# Editing a minibinder against cytidine deaminase

The target was cytidine deaminase from Dothideomycetes.

Target sequence: MSYPTKPTHARHETALIHGLSTAEFAKLTELCTDAKAKAYCPYSHFRVGASVLTKSGAYIQGANVENAAYPVGTCAERVALGTAAVQEGARPGDIRAIAVATDASTPSSPCGMCRQFINEFCEANTPIIMFDKDGKFVVMTIEQLLPMGFGPDQLKRSDAAAAKLTE

Starting binder: SPYFYFDFYYEPDDGDEEEEKLFFKIMAQYMKTALDMLQDMKKNAESEEEREEIREDLEEVIRVFDEYSEYFKPEDAEEIRAKIEKVLQ

In silico complex, binder last:
Amino acid sequence: MSYPTKPTHARHETALIHGLSTAEFAKLTELCTDAKAKAYCPYSHFRVGASVLTKSGAYIQGANVENAAYPVGTCAERVALGTAAVQEGARPGDIRAIAVATDASTPSSPCGMCRQFINEFCEANTPIIMFDKDGKFVVMTIEQLLPMGFGPDQLKRSDAAAAKLTE
Amino acid sequence: SPYFYFDFYYEPDDGDEEEEKLFFKIMAQYMKTALDMLQDMKKNAESEEEREEIREDLEEVIRVFDEYSEYFKPEDAEEIRAKIEKVLQ
């Protein structure tokens, strides 16, 4: 039997950056940088833009939306993921990569609430690309950003353990 | 690696010199940034566990750099080597 046994998902790439093609990486970079200009941040004056690539190939932007009551504000990553969920129907496991750009002079990681939100939708090895204002970047996985994180799988195991106690 | 994720895949392709240049430009940019952050983390490290984690990430940067060193632009390779030396000190 000499037939091909599996498709390559139409990815015949010879150069991959954390599983992304050079073109995919460049587009994520462009979109999160562009999204930064769309931020509503009159209180901090600190812009954050985000871009999300789904496994289906959709690109979604987000930018931080601040509030006079600071805890009510919504980070760029949550705007982008919420938009992906609502407009593209994205569900846990559908995210290929996330890029974030800020006005910081060095790459900075998402805040704790954003890490938890990302963890809901992203597999452990999903790359999170973090750009500073000068285009310098680093990459971490969501597992590195939120070790031993609580998510859908942890909730299912917790529910199963509780159910055994009531039998 | 405890702090930075390194997952690069490259297979030589004689037909796309411009994509190769962009790929290694992106990789060099990442390595320089990671090395600068590792140096700062080492300066501020307070425990042997932190120093060991920094060493693990530095070892991964060195491994990746050595694997692809001939593909970087000479000025990028020189800068990366200098930054590695700074973190080793």

All structures and changes in binding described here were computed, not measured.

## Step 1

Relative to the starting binder, F4→E, Y5→F and F23→W greatly weakened the predicted association and were discarded. Binder loop residue Y5 had lain against target H18 and V139 to T141, pairing its backbone with V139, but F5 made no lasting contact. E4 left target V138, and helix residue W23 retained I17 but not A15 or L16. The binder moved, apparently having lost its N-terminal anchorage.

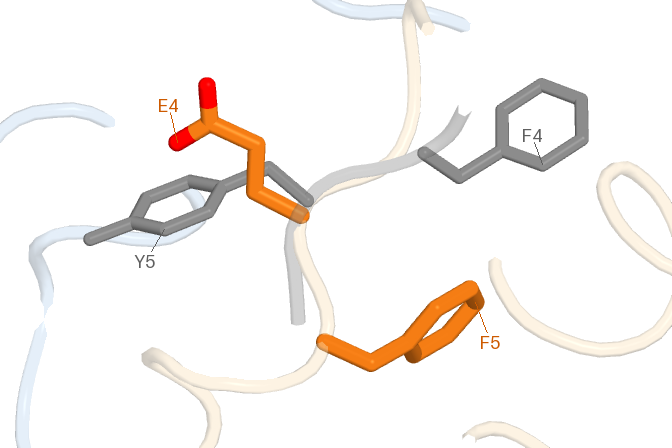
Y5→F and F4→E, with the old binder superposed on the new pose, old side chains gray and new ones orange; target residues, blue elsewhere, are too distant to appear. Dashes in these pictures mark polar contacts in a single prediction; the discussion ignores those that don't recur across predictions.

## Step 2

In a word, the prediction for Y5→W, F23→W and I26→F was worse, so the incumbent stayed. In the first helix, F26 added contacts with target T22 and A26, and W23 hydrogen-bonded to the target's L16 backbone. However, the binder shifted, W5 held only target H18, and F4 left V138. The helix's gains seemingly did not offset the loop's losses.

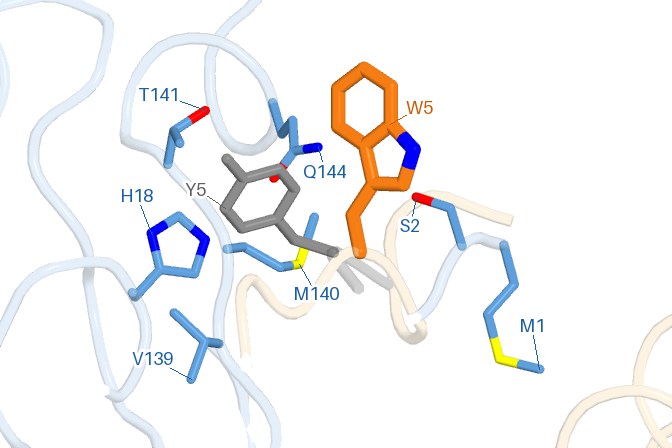
Y5→W beside target H18, V139, M140, T141 and Q144.

## Step 3

The F8→E, E11→L, Q29→H mutant was expected to bind far less avidly than the incumbent and was dropped. It could not be placed reliably, so its contacts were unknown. Previously, binder strand residue F8 had covered target I17, E11 had paired with the T14 backbone, and Q29 had touched F137. A charge beside nonpolar I17 was one plausible cause.

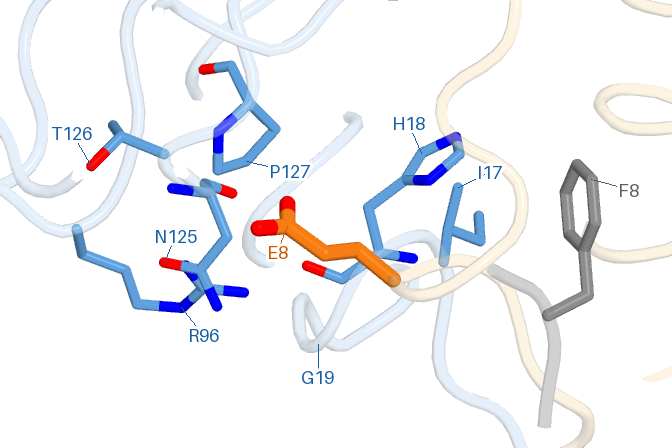
F8→E, superposed on the earlier pose, near target I17, H18 and R96.

## Step 4

Grafting Y10→D, Y30→F and M37→Y onto the incumbent sharply loosened its modelled grip, and the edits were rejected. No dependable pose emerged. Binder Y10 had contacted target A15, while in the helix Y30 had covered F137 to V139 and M37 had met P107 and V138. The edits added charge or bulk at nonpolar contacts and removed the hydroxyl available to bond with V139, but their effects could not be separated.

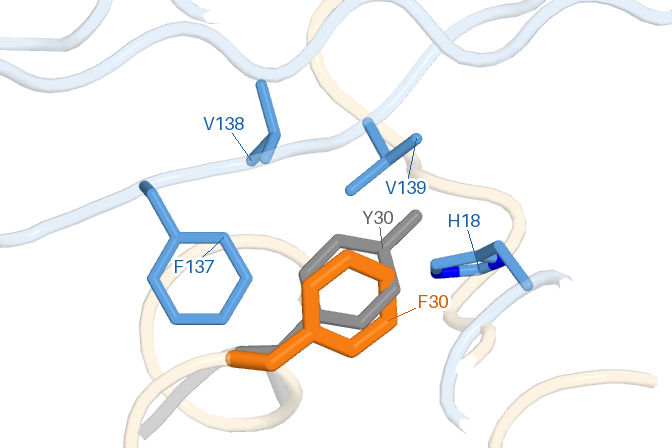
Y30→F, superposed on the earlier pose, near target F137, V138 and V139.

## Step 5

Predicted affinity was severely compromised by E11→M, I26→L and T33→N, which were not retained. Binder M11 preserved the backbone bond to target T14. However, L26 lost target F137, and N33 kept only K136 from the P107, K136, F137 and V138 patch that T33 had covered. The β-branched originals may have fitted this largely nonpolar surface better.

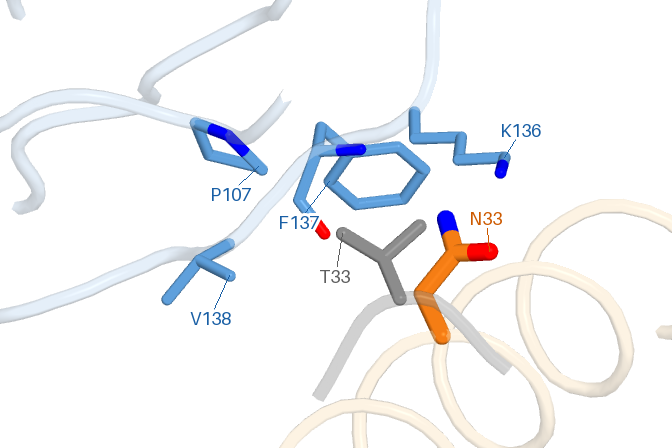
T33→N beside target P107, K136, F137 and V138.

## Step 6

According to the structural model, Y5→N, F6→K and Y9→N greatly decreased binding, leaving the incumbent in place. Binder N9 lost the backbone pairing that Y9 had made with target L16. N5 moved from target H18 and V139 to the A15 backbone, and K6 lost the faint contact F6 had with H18. The strand appeared to have slipped out of register, though no single edit could be blamed.

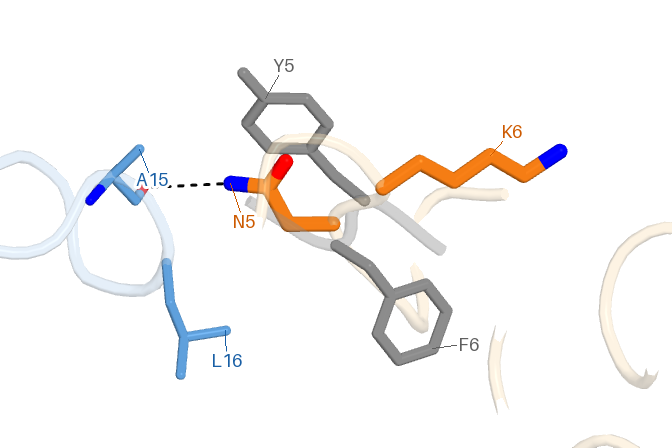
Y5→N and F6→K near target A15 and L16, with the old binder superposed on the new pose.

## Step 7

Relative to the incumbent, D7→E, Q29→T and Y30→A strengthened the predicted association, and all were carried forward. Binder E7 preserved the backbone bonds to target H18, and T29 stayed against F137. A30 also kept F137 but gave up the tyrosine's contacts with V138 and V139. As the binder resettled, its F6 reached target F137 and V138, and its T33 bonded to the F137 backbone. Removing the bulky ring may have let the helix seat better, although Y30→A was not tested alone.

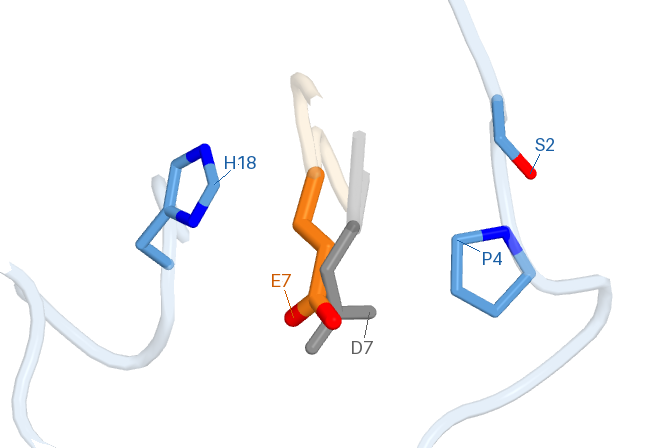
D7→E beside target S2, P4 and H18.

## Step 8

The predicted effect of F6→L and Y9→D was neutral, and the incumbent stood. Binder L6 only brushed the target where F6 had rested on F137 and V138. D9 lost side-chain contact with target T14 and L16 but kept the backbone bond to L16, suggesting that strand pairing mattered more here than the ring.

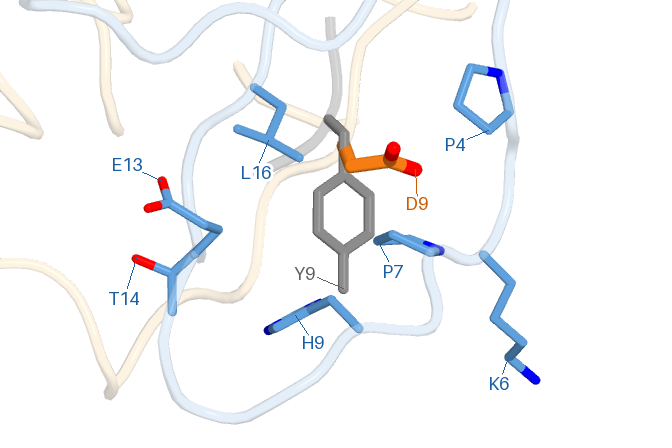
Y9→D beside target K6, T14 and L16.

## Step 9

The F6→L, M27→A, E60→D mutant was expected to bind much less avidly and was set aside. The binder moved, its L6 left the target, and its E7 lost target H18 entirely. Neither M27 in the first helix nor E60 in the second had made lasting target contact, and A27 only grazed L16. Because F6→L had been tolerated in step 8, an indirect effect of the other edits was possible, but the contacts did not establish one.

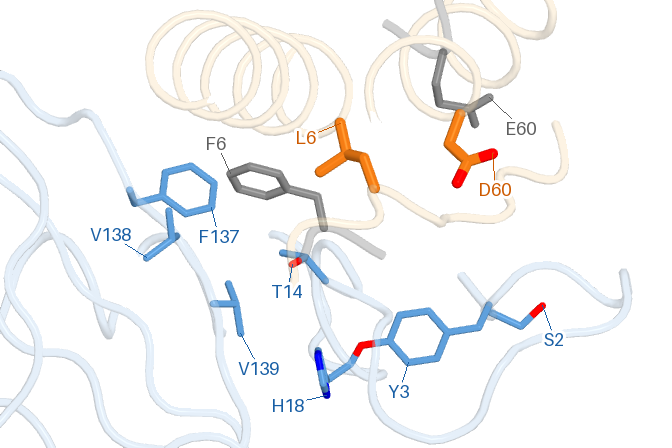
F6→L and E60→D, shown with target H18, F137, V138 and V139.

## Step 10

Introducing F6→W and I26→Q markedly loosened the modelled grip, so neither was kept. In a shifted pose, binder W6 only skimmed target H18, abandoning F137 and V138. Q26 still met target I17 and F25 but lost F137, as L26 had. A polar amide probably suited this hydrophobic cluster poorly.

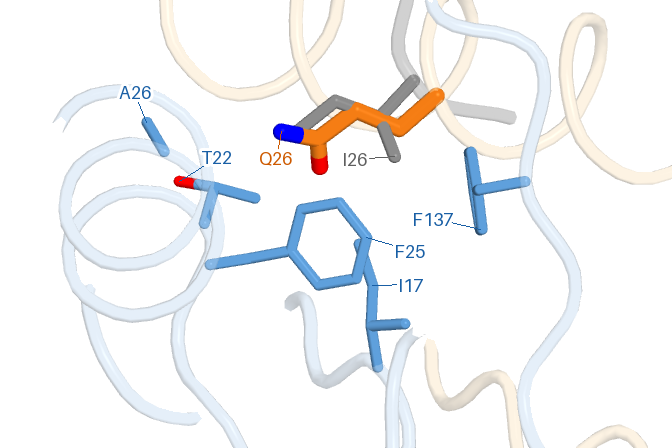
I26→Q beside target I17, F25 and F137.

## Step 11

With Y5→I, F6→W and A30→R, predicted affinity fell steeply, and the incumbent remained. Binder I5 lost the hold Y5 had on target H18, W6 disengaged, and F8 left I17. R30 still touched target F137, but its long, charged side chain may have displaced the binder from the fit that alanine allowed.

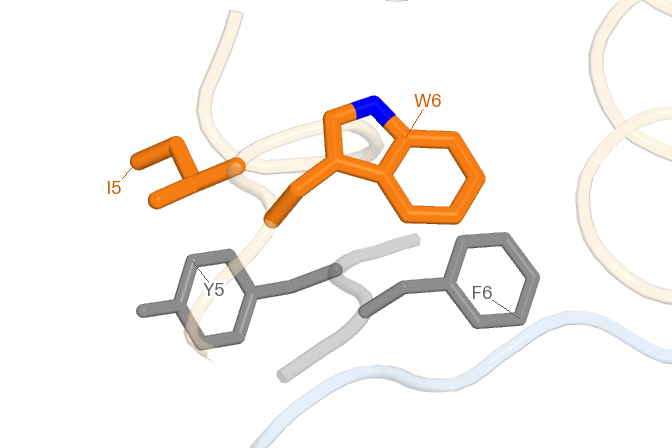
Y5→I and F6→W, with the old binder superposed on the new pose and no target residue close enough to draw.

## Step 12

In the structural model, S1→G, I26→K and A30→V reduced binding substantially and were discarded. The variant's placement was too uncertain to assign contacts. Binder S1 had not been engaged, whereas I26 had sat among target I17, F25 and F137, with A30 also against F137. Burying a lysine there would be costly, and valine may have added crowding.

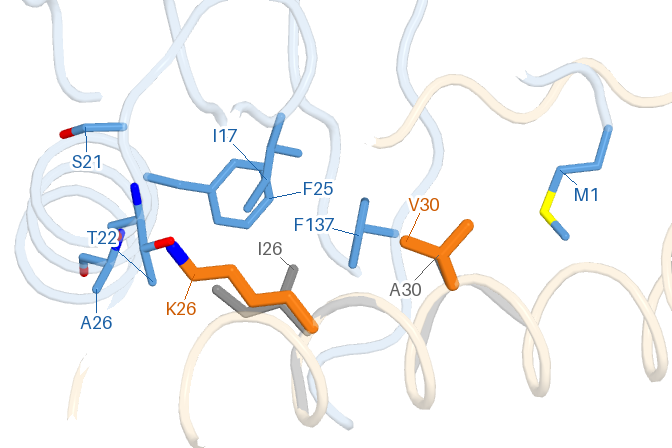
I26→K and A30→V, superposed on the earlier pose, near target I17, F25 and F137.

## Step 13

Compared with the incumbent, F6→T and F8→K greatly weakened the predicted association and were rejected. No trustworthy pose was found. The edits removed the binder rings that had covered target F137 and V138 (F6) and I17 (F8). Together with step 3, this suggested that position 8 tolerated neither sign of charge.

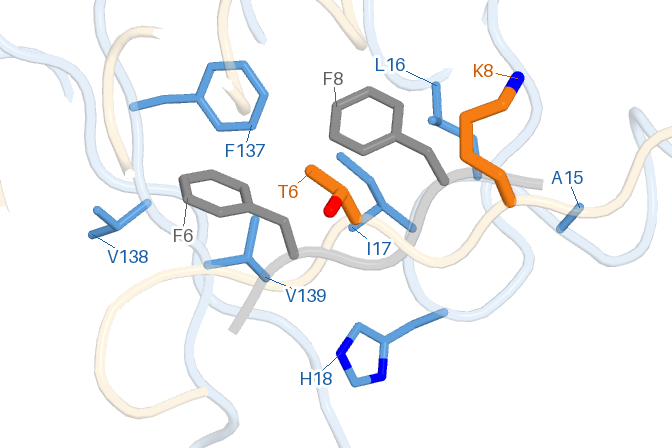
F6→T and F8→K near target I17, F137 and V138.

## Step 14

The prediction for P2→H, Y5→N and E46→K was better, and this variant became the incumbent. Binder N5 kept the backbone bond to target H18, restored pairing with V139 and added a hydrogen bond to Q144. H2 grazed target Q144, unlike P2, while loop position 46 stayed off the interface. Binder F6 lost target F137 and V138. The small amide appeared to suit this polar spot, but Y5→N had also been part of the setback in step 6, so any benefit probably depended on the surrounding sequence.

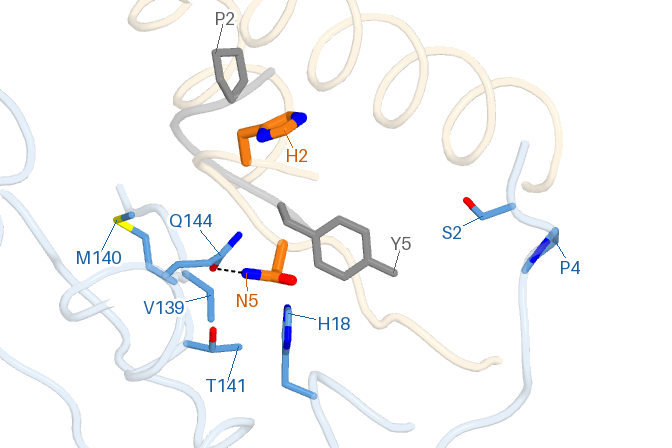
Y5→N and P2→H beside target H18, V139 and Q144.

## Step 15

The F8→E, T29→D mutant was expected to bind far more weakly than the incumbent and was dropped. Its position on the target could not be resolved. Carboxylates replaced binder side chains that had touched target I17 and F137, and shedding water against such nonpolar partners was probably unfavorable.

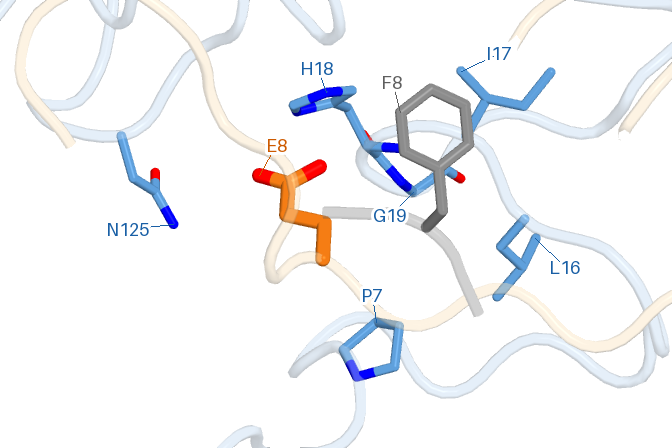
F8→E, superposed on the earlier pose, near target L16, I17 and H18.

## Step 16

Adding Y9→D and D13→L left the modelled grip about unchanged, and neither was adopted. Binder D9 gave up side-chain contacts with target K6 and L16 but again kept the L16 backbone bond. In the following loop, L13 met target R11 where D13 had met T14. Both side chains appeared replaceable while the strand stayed paired.

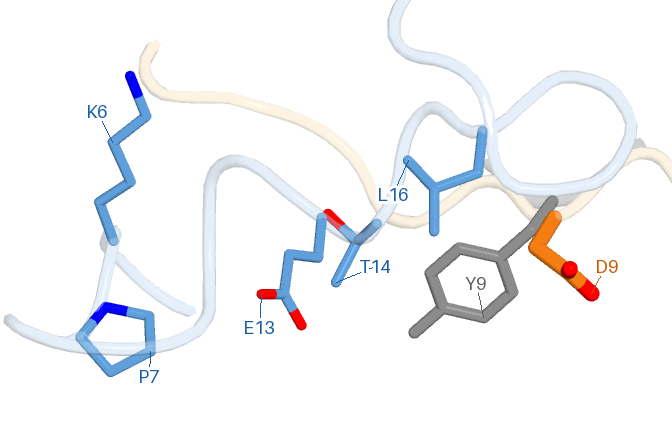
Y9→D beside target K6, T14 and L16.

## Step 17

Predicted affinity improved with F6→L and A34→V, and both were kept. Binder L6 only grazed target H18, and helix residue V34 only grazed V138, as their predecessors had. Binder N5 gained a further hydrogen bond to the target's V139 backbone. The edits may have subtly adjusted the loop, but their own contacts did not explain the gain.

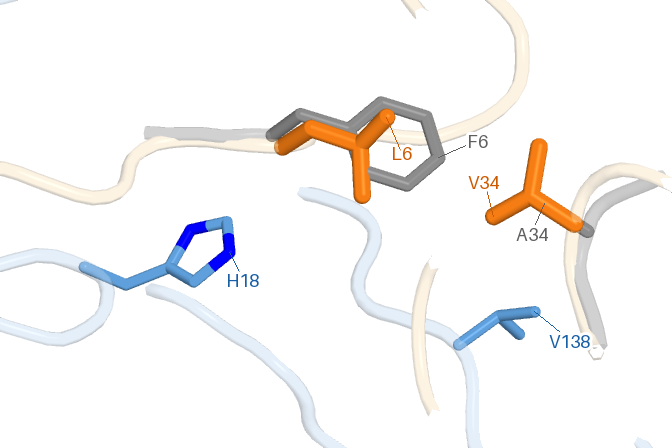
F6→L and A34→V beside target H18 and V138.

## Final design and target preferences

The step 17 variant was the best overall, with a confidently modelled interface and far better predicted binding than the starting binder. It carried P2→H, Y5→N, F6→L, D7→E, Q29→T, Y30→A, A34→V and E46→K.

Final binder: SHYFNLEFYYEPDDGDEEEEKLFFKIMATAMKTVLDMLQDMKKNAKSEEEREEIREDLEEVIRVFDEYSEYFKPEDAEEIRAKIEKVLQ

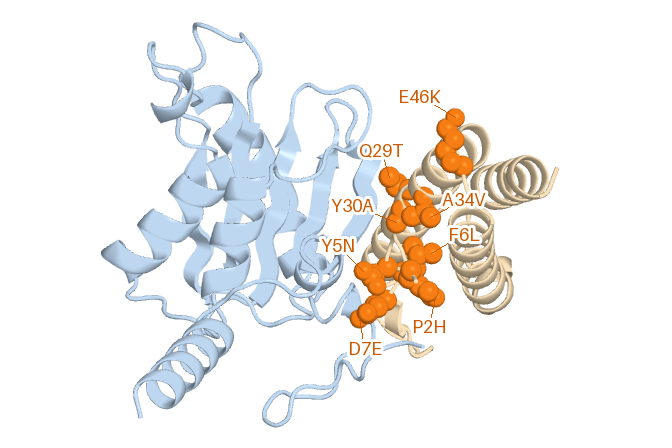
The final complex, with the target pale blue, the binder pale orange and side chains that differ from the start as orange spheres.

The predictions favored a binder whose positions 7, 9 and 11 paired through the backbone with target H18, L16 and T14, with side-chain identity at 9 appearing secondary. In the preceding loop, they favored N5 bonding to target V139 and Q144, with F4 against V138. Leucine sufficed at position 6.

They also favored nonpolar cover for target I17, F25 and F137 from binder F8, F23 and I26. Small side chains, T29 and A30, suited the face of F137, while T33 and M37 covered target P107 and V138.

The changes to avoid, all inferred from combined edits, were charge at binder positions 8, 26 or 29, replacement of I26 or T33, tryptophan at 6 or 23, residues larger than alanine at 30, and anything that unpaired the strand.